Researcher: The target is a PqqD family protein. Its site combines a helical stretch bearing exposed hydrophobic side chains with a patch where a strand and a loop meet further helices.

Target sequence: MKENLLEHRPTQIKNNEIESVYENGKITIIYPKKFGRIEKWVKDRIGGPDQVRRPLDKFTTFIWENCNGENNIAEIISKFDRKFGEEVAPADVRVQKFIKQLLELNLITLNL

Starting minibinder, 77 residues: MDIDEIVKDFFKIFYRYSKSERREILLRLLERAYEDVVREAEDLFGSELDEKQLAYEVVFQAAVLLVYLAIYLSSNS

In silico complex, binder last:
């Protein structure tokens, strides 16, 4: 059963494993890869990076920067719509989709 | 589950297939791996995929799919 997310205040998780850096004028989120048993077996044999790099665009960078614990999702939607207008219509769908993605990746928490 | 042994057993079966069948299996695995990697990148954040990262991720995913195939064949013996 899902709670009403609009009242929640998304907050970037601050730990030494999650990084936010500017690249090409946009934020890239860098976080650890999650390795299941099969993935670990493969990694042990062919190597590879331990981190995932997710470059954001100008729209998702704006949303990410507003996940500071001071804005609930409704406020983020309002700011997003005001900032970008028709470029991001429908703003409510786009913000909530991105917030859901961040939650699934354990990059934010939701606080009341 | 002993993934090393399962994969070794898979290759014993794999080399019993004809040359054309082996090629087809490998191309199918690579095609599926490419589709998985691209779909995940497009679904997340909408950002461009670096060429070097793409190549690595496809190879990695193809290896993962091969292990899944090996496990499947060992379970249906």
């Amino acid at each position: 059963m899902k709670e009403n997310l609009l009242e929640h205040r998304p907050t970037q998780i601050k730990n030494n494993e999650i990084e936010s850096v500017y690249e090409n004028g946009k934020i890239t989120i860098i976080y650890p890869k999650k390795f299941g048993r099969i993935e670990k077996w493969v990694k042990d044999r062919i190597g590879g990076p331990d981190q995932v790099r997710r470059p954001l665009d100008k729209f998702t960078t704006f949303i990410w920067e507003n996940c500071n614990g001071e804005n609930n999702i409704a406020e983020i939607i309002s700011k997003f719509d005001r900032k970008f207008g028709e470029e991001v219509a429908p703003a409510d769908v786009r913000v909530q989709k991105f917030i859901k993605q961040l939650l699934e990746l354990n990059l934010i928490t939701l606080n009341l | 589950m002993d993934i090393d042994e399962i994969v070794k057993d898979f290759f014993k079966i794999f080399y019993r297939y004809s040359k054309s069948e082996r090629r087809e299996i490998l191309l199918r695995l690579l095609e599926r791996a490419y589709e998985d990697v691209v779909r995940e990148a497009e679904d997340l954040f909408g950002s461009e995929l670096d060429e070097k990262q793409l190549a690595y991720e496809v190879v990695f995913q193809a290896a993962v799919l091969l292990v899944y195939l090996a496990i499947y064949l060992s379970s249906n013996s």

How do they fit together?

Modeller: All the structures and binding changes here are computed predictions, not observations. Binder helices 1 and 3 cover the target's I38, W41 and V42. The binder loop after helix 2 sets F45 into a largely hydrophobic patch formed by the target's R54, L56, F98, L102 and L105.

Researcher: The start is our working design, and the first step swaps two binder residues. Does M1Q with F45L improve binding?

Modeller: No, predicted binding is neither better nor worse, so neither swap is kept. Q1 makes the same backbone hydrogen bond to target R37 as M1. L45 gives up the phenylalanine's packing and only grazes the target around T60, R94 and F98. Meanwhile, binder L44 settles against target R54 and F98, which may compensate.

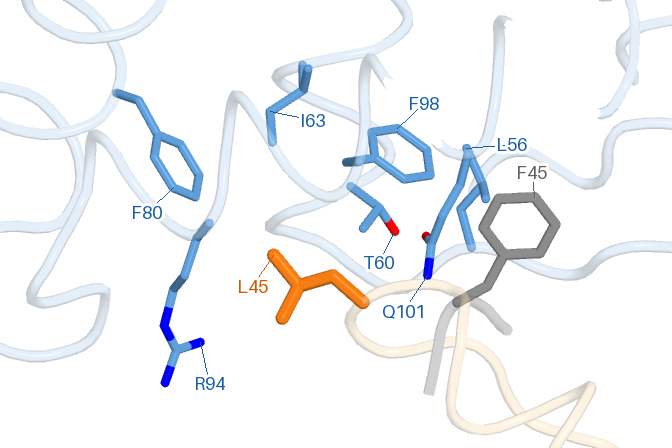
F45L, with the old side chain gray, the new one orange and target residues, including L56, T60, R94 and F98, blue. These views use one predicted model apiece and draw its polar contacts as dashes; the discussion ignores those that don't recur across predictions.

Researcher: Would I3R with Y56E bind better or worse than the working design?

Modeller: Far worse, by prediction. I3 normally rests on target I38 and W41, while Y56 lies against target G48 and P49 and hydrogen-bonds to the G47 backbone. Neither replacement can be placed reliably, so the new contacts are unknown. Charged side chains probably suit these nonpolar contacts poorly, but either swap could be responsible.

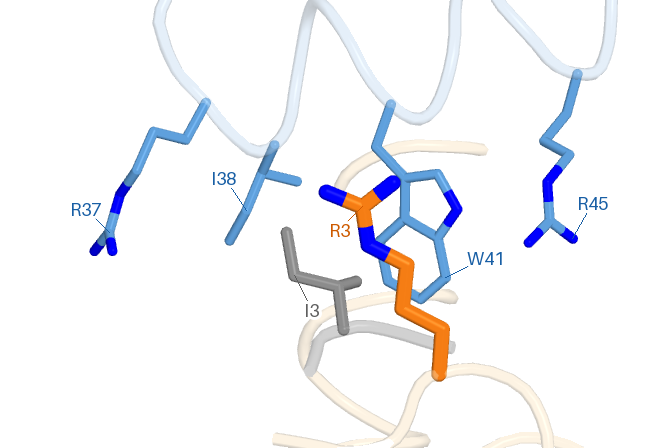
I3R, with target R37, I38, W41 and R45.

Researcher: Is F45Y with S47M tolerated without loss of affinity?

Modeller: Yes, and predicted affinity even improves, so this becomes the working design. Y45 shifts to target T60, R94, K97 and F98, with a backbone hydrogen bond to Q101. That more polar setting plausibly suits a ring carrying a hydroxyl. M47 loses serine's hydrogen bond to the target's P55 backbone but fills much of the vacated patch, touching R54, L56, F98 and L105. This step alone cannot divide the credit.

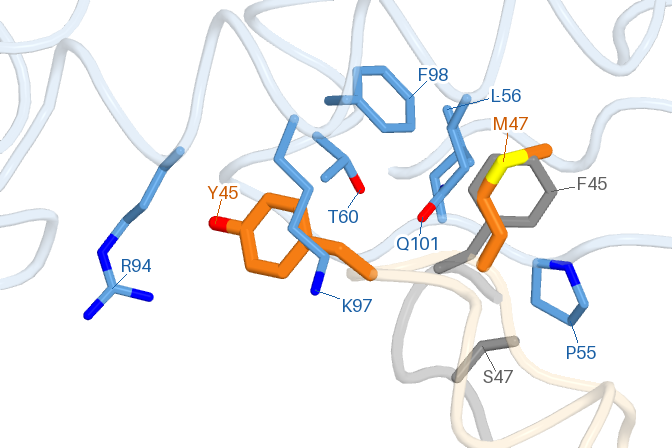
F45Y and S47M, with target P55, L56, T60, R94 and F98.

Researcher: Is binding better after L44Q with G46S, or not?

Modeller: Not better; it is computed to be far worse. L44 lies against target R54 and Q101, whereas Q44 meets L105. S46 loses glycine's backbone hydrogen bond to target T60, and binder E48 loses its backbone bond to target P55. The loop may need leucine's hydrophobicity, glycine's flexibility or both.

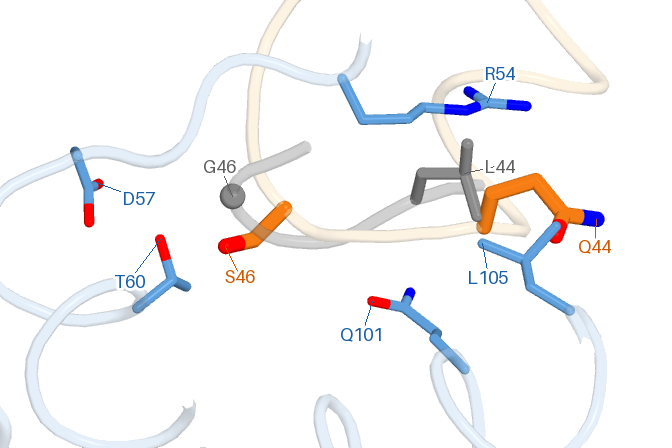
L44Q and G46S, with target R54, D57, T60, Q101 and L105.

Researcher: True or false: relative to the working design, M47S would favor binding.

Modeller: True, in the prediction, and the swap is carried forward alongside Y45. The restored serine hydrogen-bonds to the target's P55 backbone again. With methionine gone, binder L44 occupies the patch of R54, L56, F98, L102 and L105. Target R54 trades its salt bridge with binder E40 for one with D43, and gains a hydrogen bond to the A41 backbone. My inference is that methionine competes for space that leucine fills better.

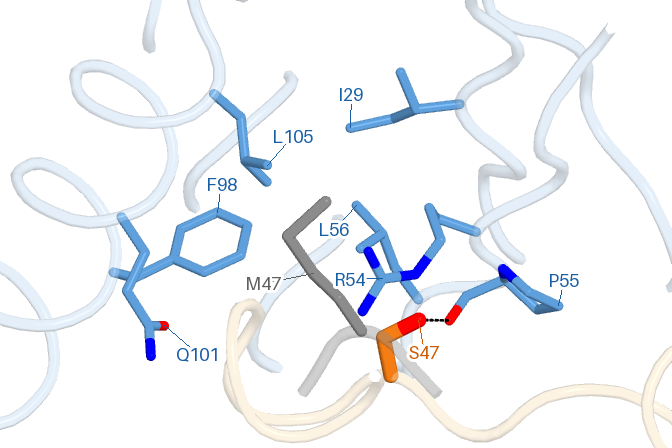
M47S, with target R54, P55, L56, F98 and L105.

Researcher: So if I introduce I3V and A41Y, does binding go down?

Modeller: Yes, modelled binding drops sharply. The shorter V3 keeps target W41 but no longer reaches I38. Binder Y41 retains the backbone bond to target R54 and adds packing there, yet Y45 comes away from target T60 and F98. The bulky ring may displace the loop, though the swaps are not separated.

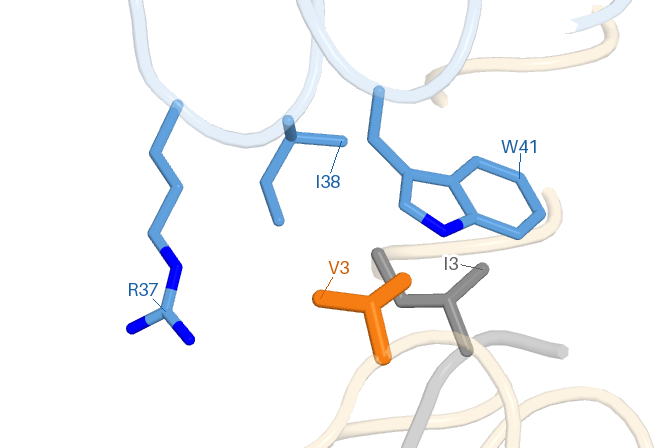
I3V, with target R37, I38 and W41.

Researcher: Does F60L represent an improvement in binding?

Modeller: No, it is predicted to bind about equally, so F60 stays. Its ring spans target F35, E39, V42, K43 and I46, while leucine holds only V42. Binder V64 moves from target V42 to I38, and helix 1 loses some contact. The contacts don't explain why this costs so little.

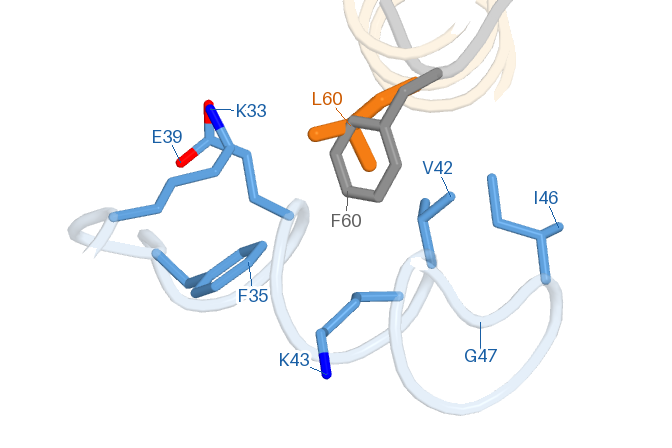
F60L, with target F35, E39, V42, K43 and I46.

Researcher: Would Y45F with L65K bind better or worse?

Modeller: Much worse than the working design, as modelled. Y45 hydrogen-bonds to target R94; phenylalanine, lacking the hydroxyl, returns to the patch around L56 and L102. The bonds from binder A41 and D43 to target R54 disappear, as does the backbone bond between binder G46 and target D57. Position 65 has no lasting target contact either way, although lysine could disturb the binder's fold.

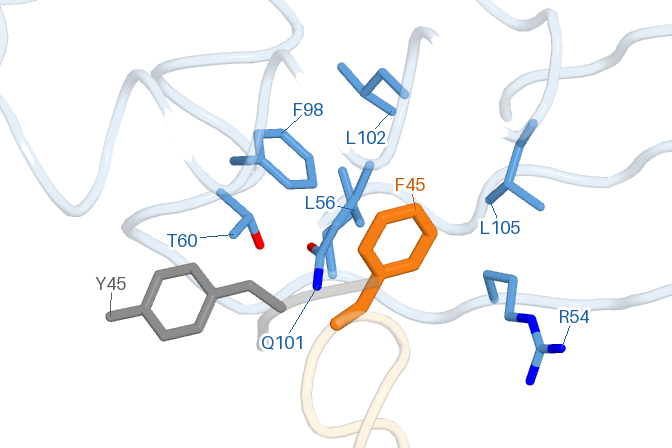
Y45F, with target R54, L56, T60, F98 and L102.

Researcher: Can the design take L44N with V59R without losing affinity?

Modeller: No, a large loss is predicted. N44 merely brushes target R54, giving up leucine's hold on the patch, and binder A41 and D43 lose their bonds to R54. V59 has no stable target contact, and R59 only skims target I46. The contacts point toward position 44, without clearing the arginine.

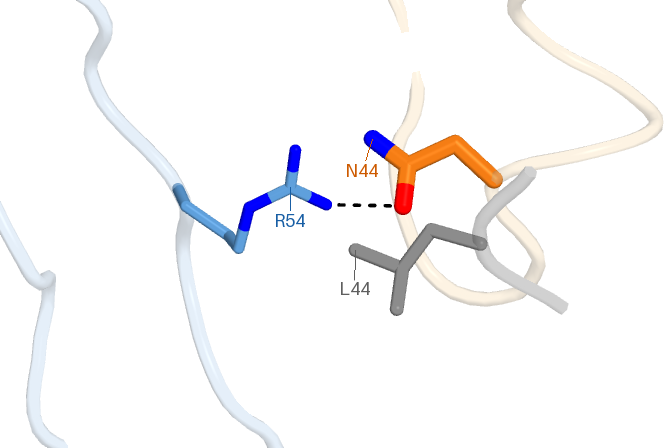
L44N beside target R54, with the old binder laid onto the new pose.

Researcher: Is binding better after L44G alone?

Modeller: No, it is expected to be far worse. With no side chain to fill the patch, glycine makes only glancing contact with target F98 and Q101. Binder A41 and D43 again release R54, and Y45 loses its packing on target R94. This suggests that leucine both buries hydrophobic surface and positions its neighbors.

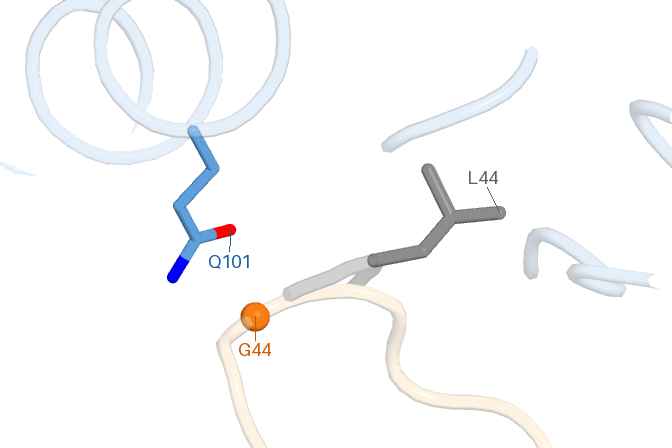
L44G beside target Q101, with the old binder laid onto the new pose.

Researcher: True or false: L44F would favor binding.

Modeller: False; it is predicted to disfavor binding strongly. F44 still reaches target R54, L56, F98 and L105, but exchanges L102 for Q101. R54 lets go of binder A41 and D43 and pairs with E40. Hydrophobicity alone seems insufficient: the larger, flat ring probably fits differently from branched leucine.

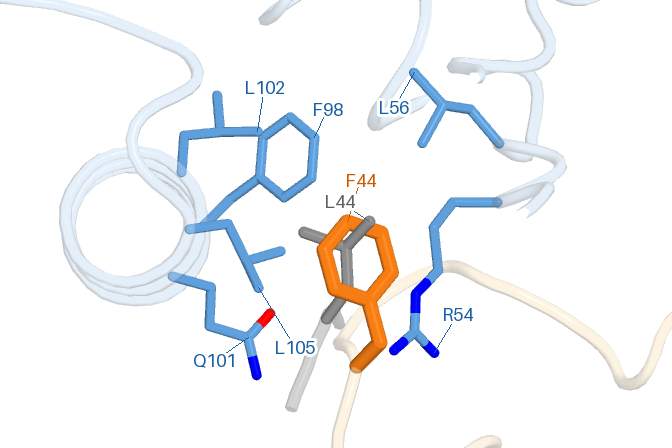
L44F, with target R54, L56, F98, Q101, L102 and L105.

Researcher: If I introduce L44N with L66F, does binding go down?

Modeller: Yes, computed binding falls steeply. Of leucine's partners, N44 keeps only target R54. Binder A41 and D43 lose their bonds to it, and Y45 loses its hydrogen bond to target R94. Neither L66 nor F66 touches the target consistently. A small polar amide likely suits this patch poorly, though an indirect effect of F66 remains possible.

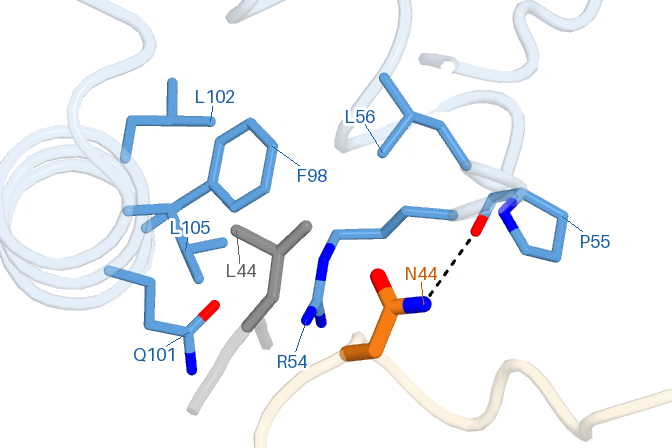
L44N, with target R54, L56, F98, L102 and L105.

Researcher: Is V7N with D50E an improvement?

Modeller: No, it is a large predicted regression. N7 still lies on target W41, as valine does, and position 50 makes no steady contact before or after. Elsewhere, binder Q53 loses packing on target R53, and binder I71 on target I38. Asparagine may be a poorer partner for tryptophan or weaken helix 1, but the contacts leave the cause open.

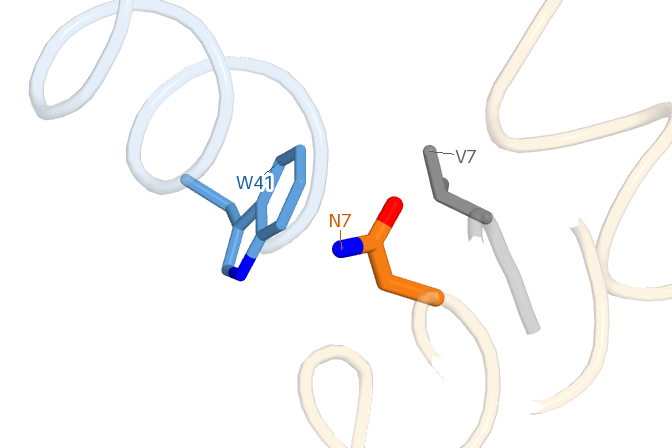
V7N, with target W41.

Researcher: Would Y45F with F60L bind better or worse than the working design?

Modeller: Far worse, according to the prediction. F45 again leaves target T60 and R94 for the hydrophobic patch, and binder A41 loses its bond to target R54. L60 retains only target V42. Since F60L alone is about neutral, Y45F is the likelier cause, though the swaps may reinforce each other.

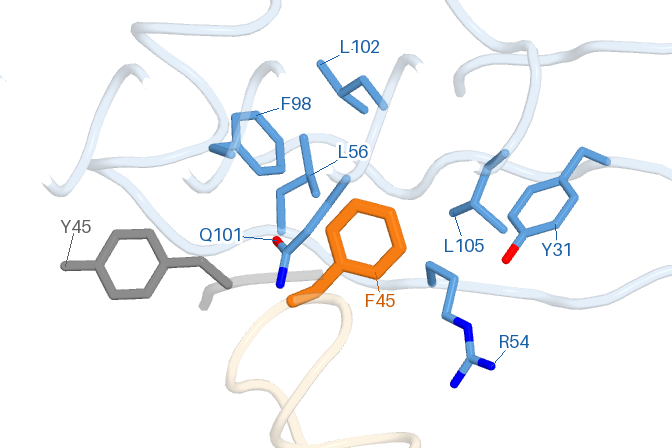
Y45F, with target R54, L56, F98, L102 and L105.

Researcher: Is F60I tolerated without loss of affinity?

Modeller: No, predicted affinity falls a long way. Of the ring's broad contact, isoleucine keeps only target I46, whereas the tolerated leucine keeps V42. Holding V42 may matter, or isoleucine's branch next to the backbone may sit badly in helix 3.

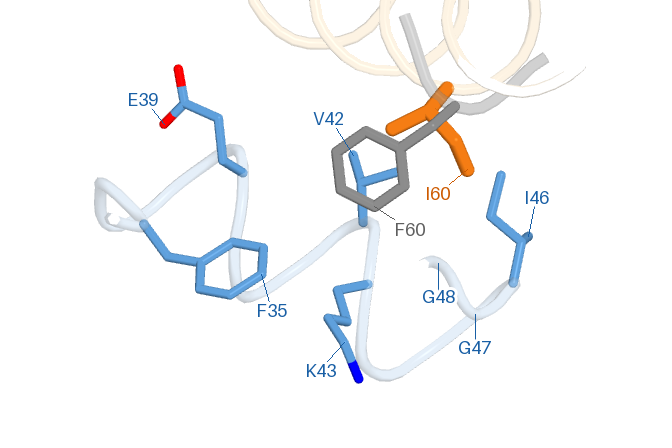
F60I, with target F35, E39, V42, K43 and I46.

Researcher: Is binding better after A41V, or not?

Modeller: Not better; it is modelled as worse. Alanine's backbone hydrogen-bonds to target R54, while valine scarcely meets that residue. Binder D4 also loses packing on target W41, and binder Q53 on target R53. Extra bulk near the end of helix 2 may shift how the binder sits.

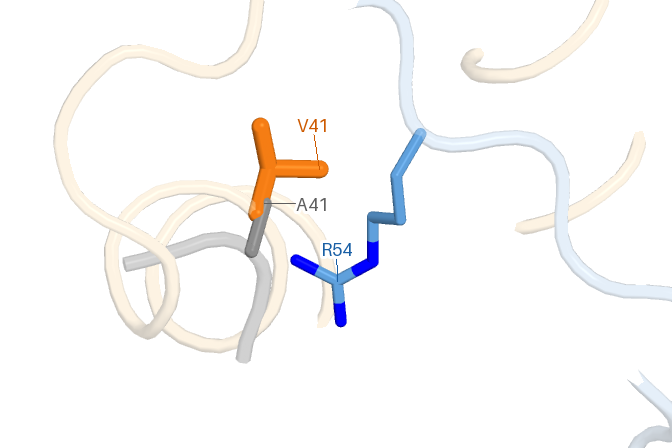
A41V, with target R54.

Researcher: Which design comes out best overall?

Modeller: The working design reached with M47S: MDIDEIVKDFFKIFYRYSKSERREILLRLLERAYEDVVREAEDLYGSELDEKQLAYEVVFQAAVLLVYLAIYLSSNS

It is predicted to bind far better than the start, with a confidently modelled interface. Because position 47 returns to serine, F45Y is the only net swap and earns the credit.

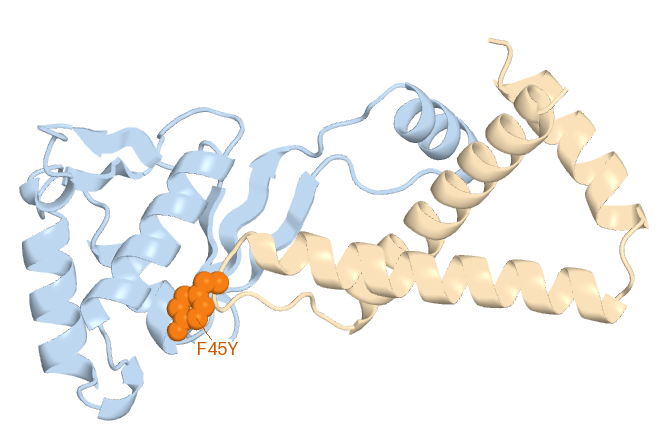
The whole final complex, target pale blue and binder pale orange, with the F45Y side chain as orange spheres.

Researcher: What does this target want from a binder?

Modeller: The predictions favor a loop with leucine at 44 in the target's patch of L56, F98, L102 and L105, and tyrosine at 45 beside it, hydrogen-bonding to target R94. Around them they favor a small alanine at 41 and an acidic D43 holding target R54, with G46 and S47 bonding to the target's backbone.

On the target's helical stretch, the favored design keeps nonpolar I3 and V7 against W41, Y56 against G48 and P49, and F60 over V42, where leucine also serves. The support for positions 3, 7, 46 and 56 comes only from paired swaps, and that for D43 only from contacts.

The predictions argue against glycine, phenylalanine and probably polar amides at 44, a return to phenylalanine at 45, methionine at 47, added bulk at 41 and isoleucine at 60. At these hydrophobic contacts, side-chain shape appears to matter as well as greasiness.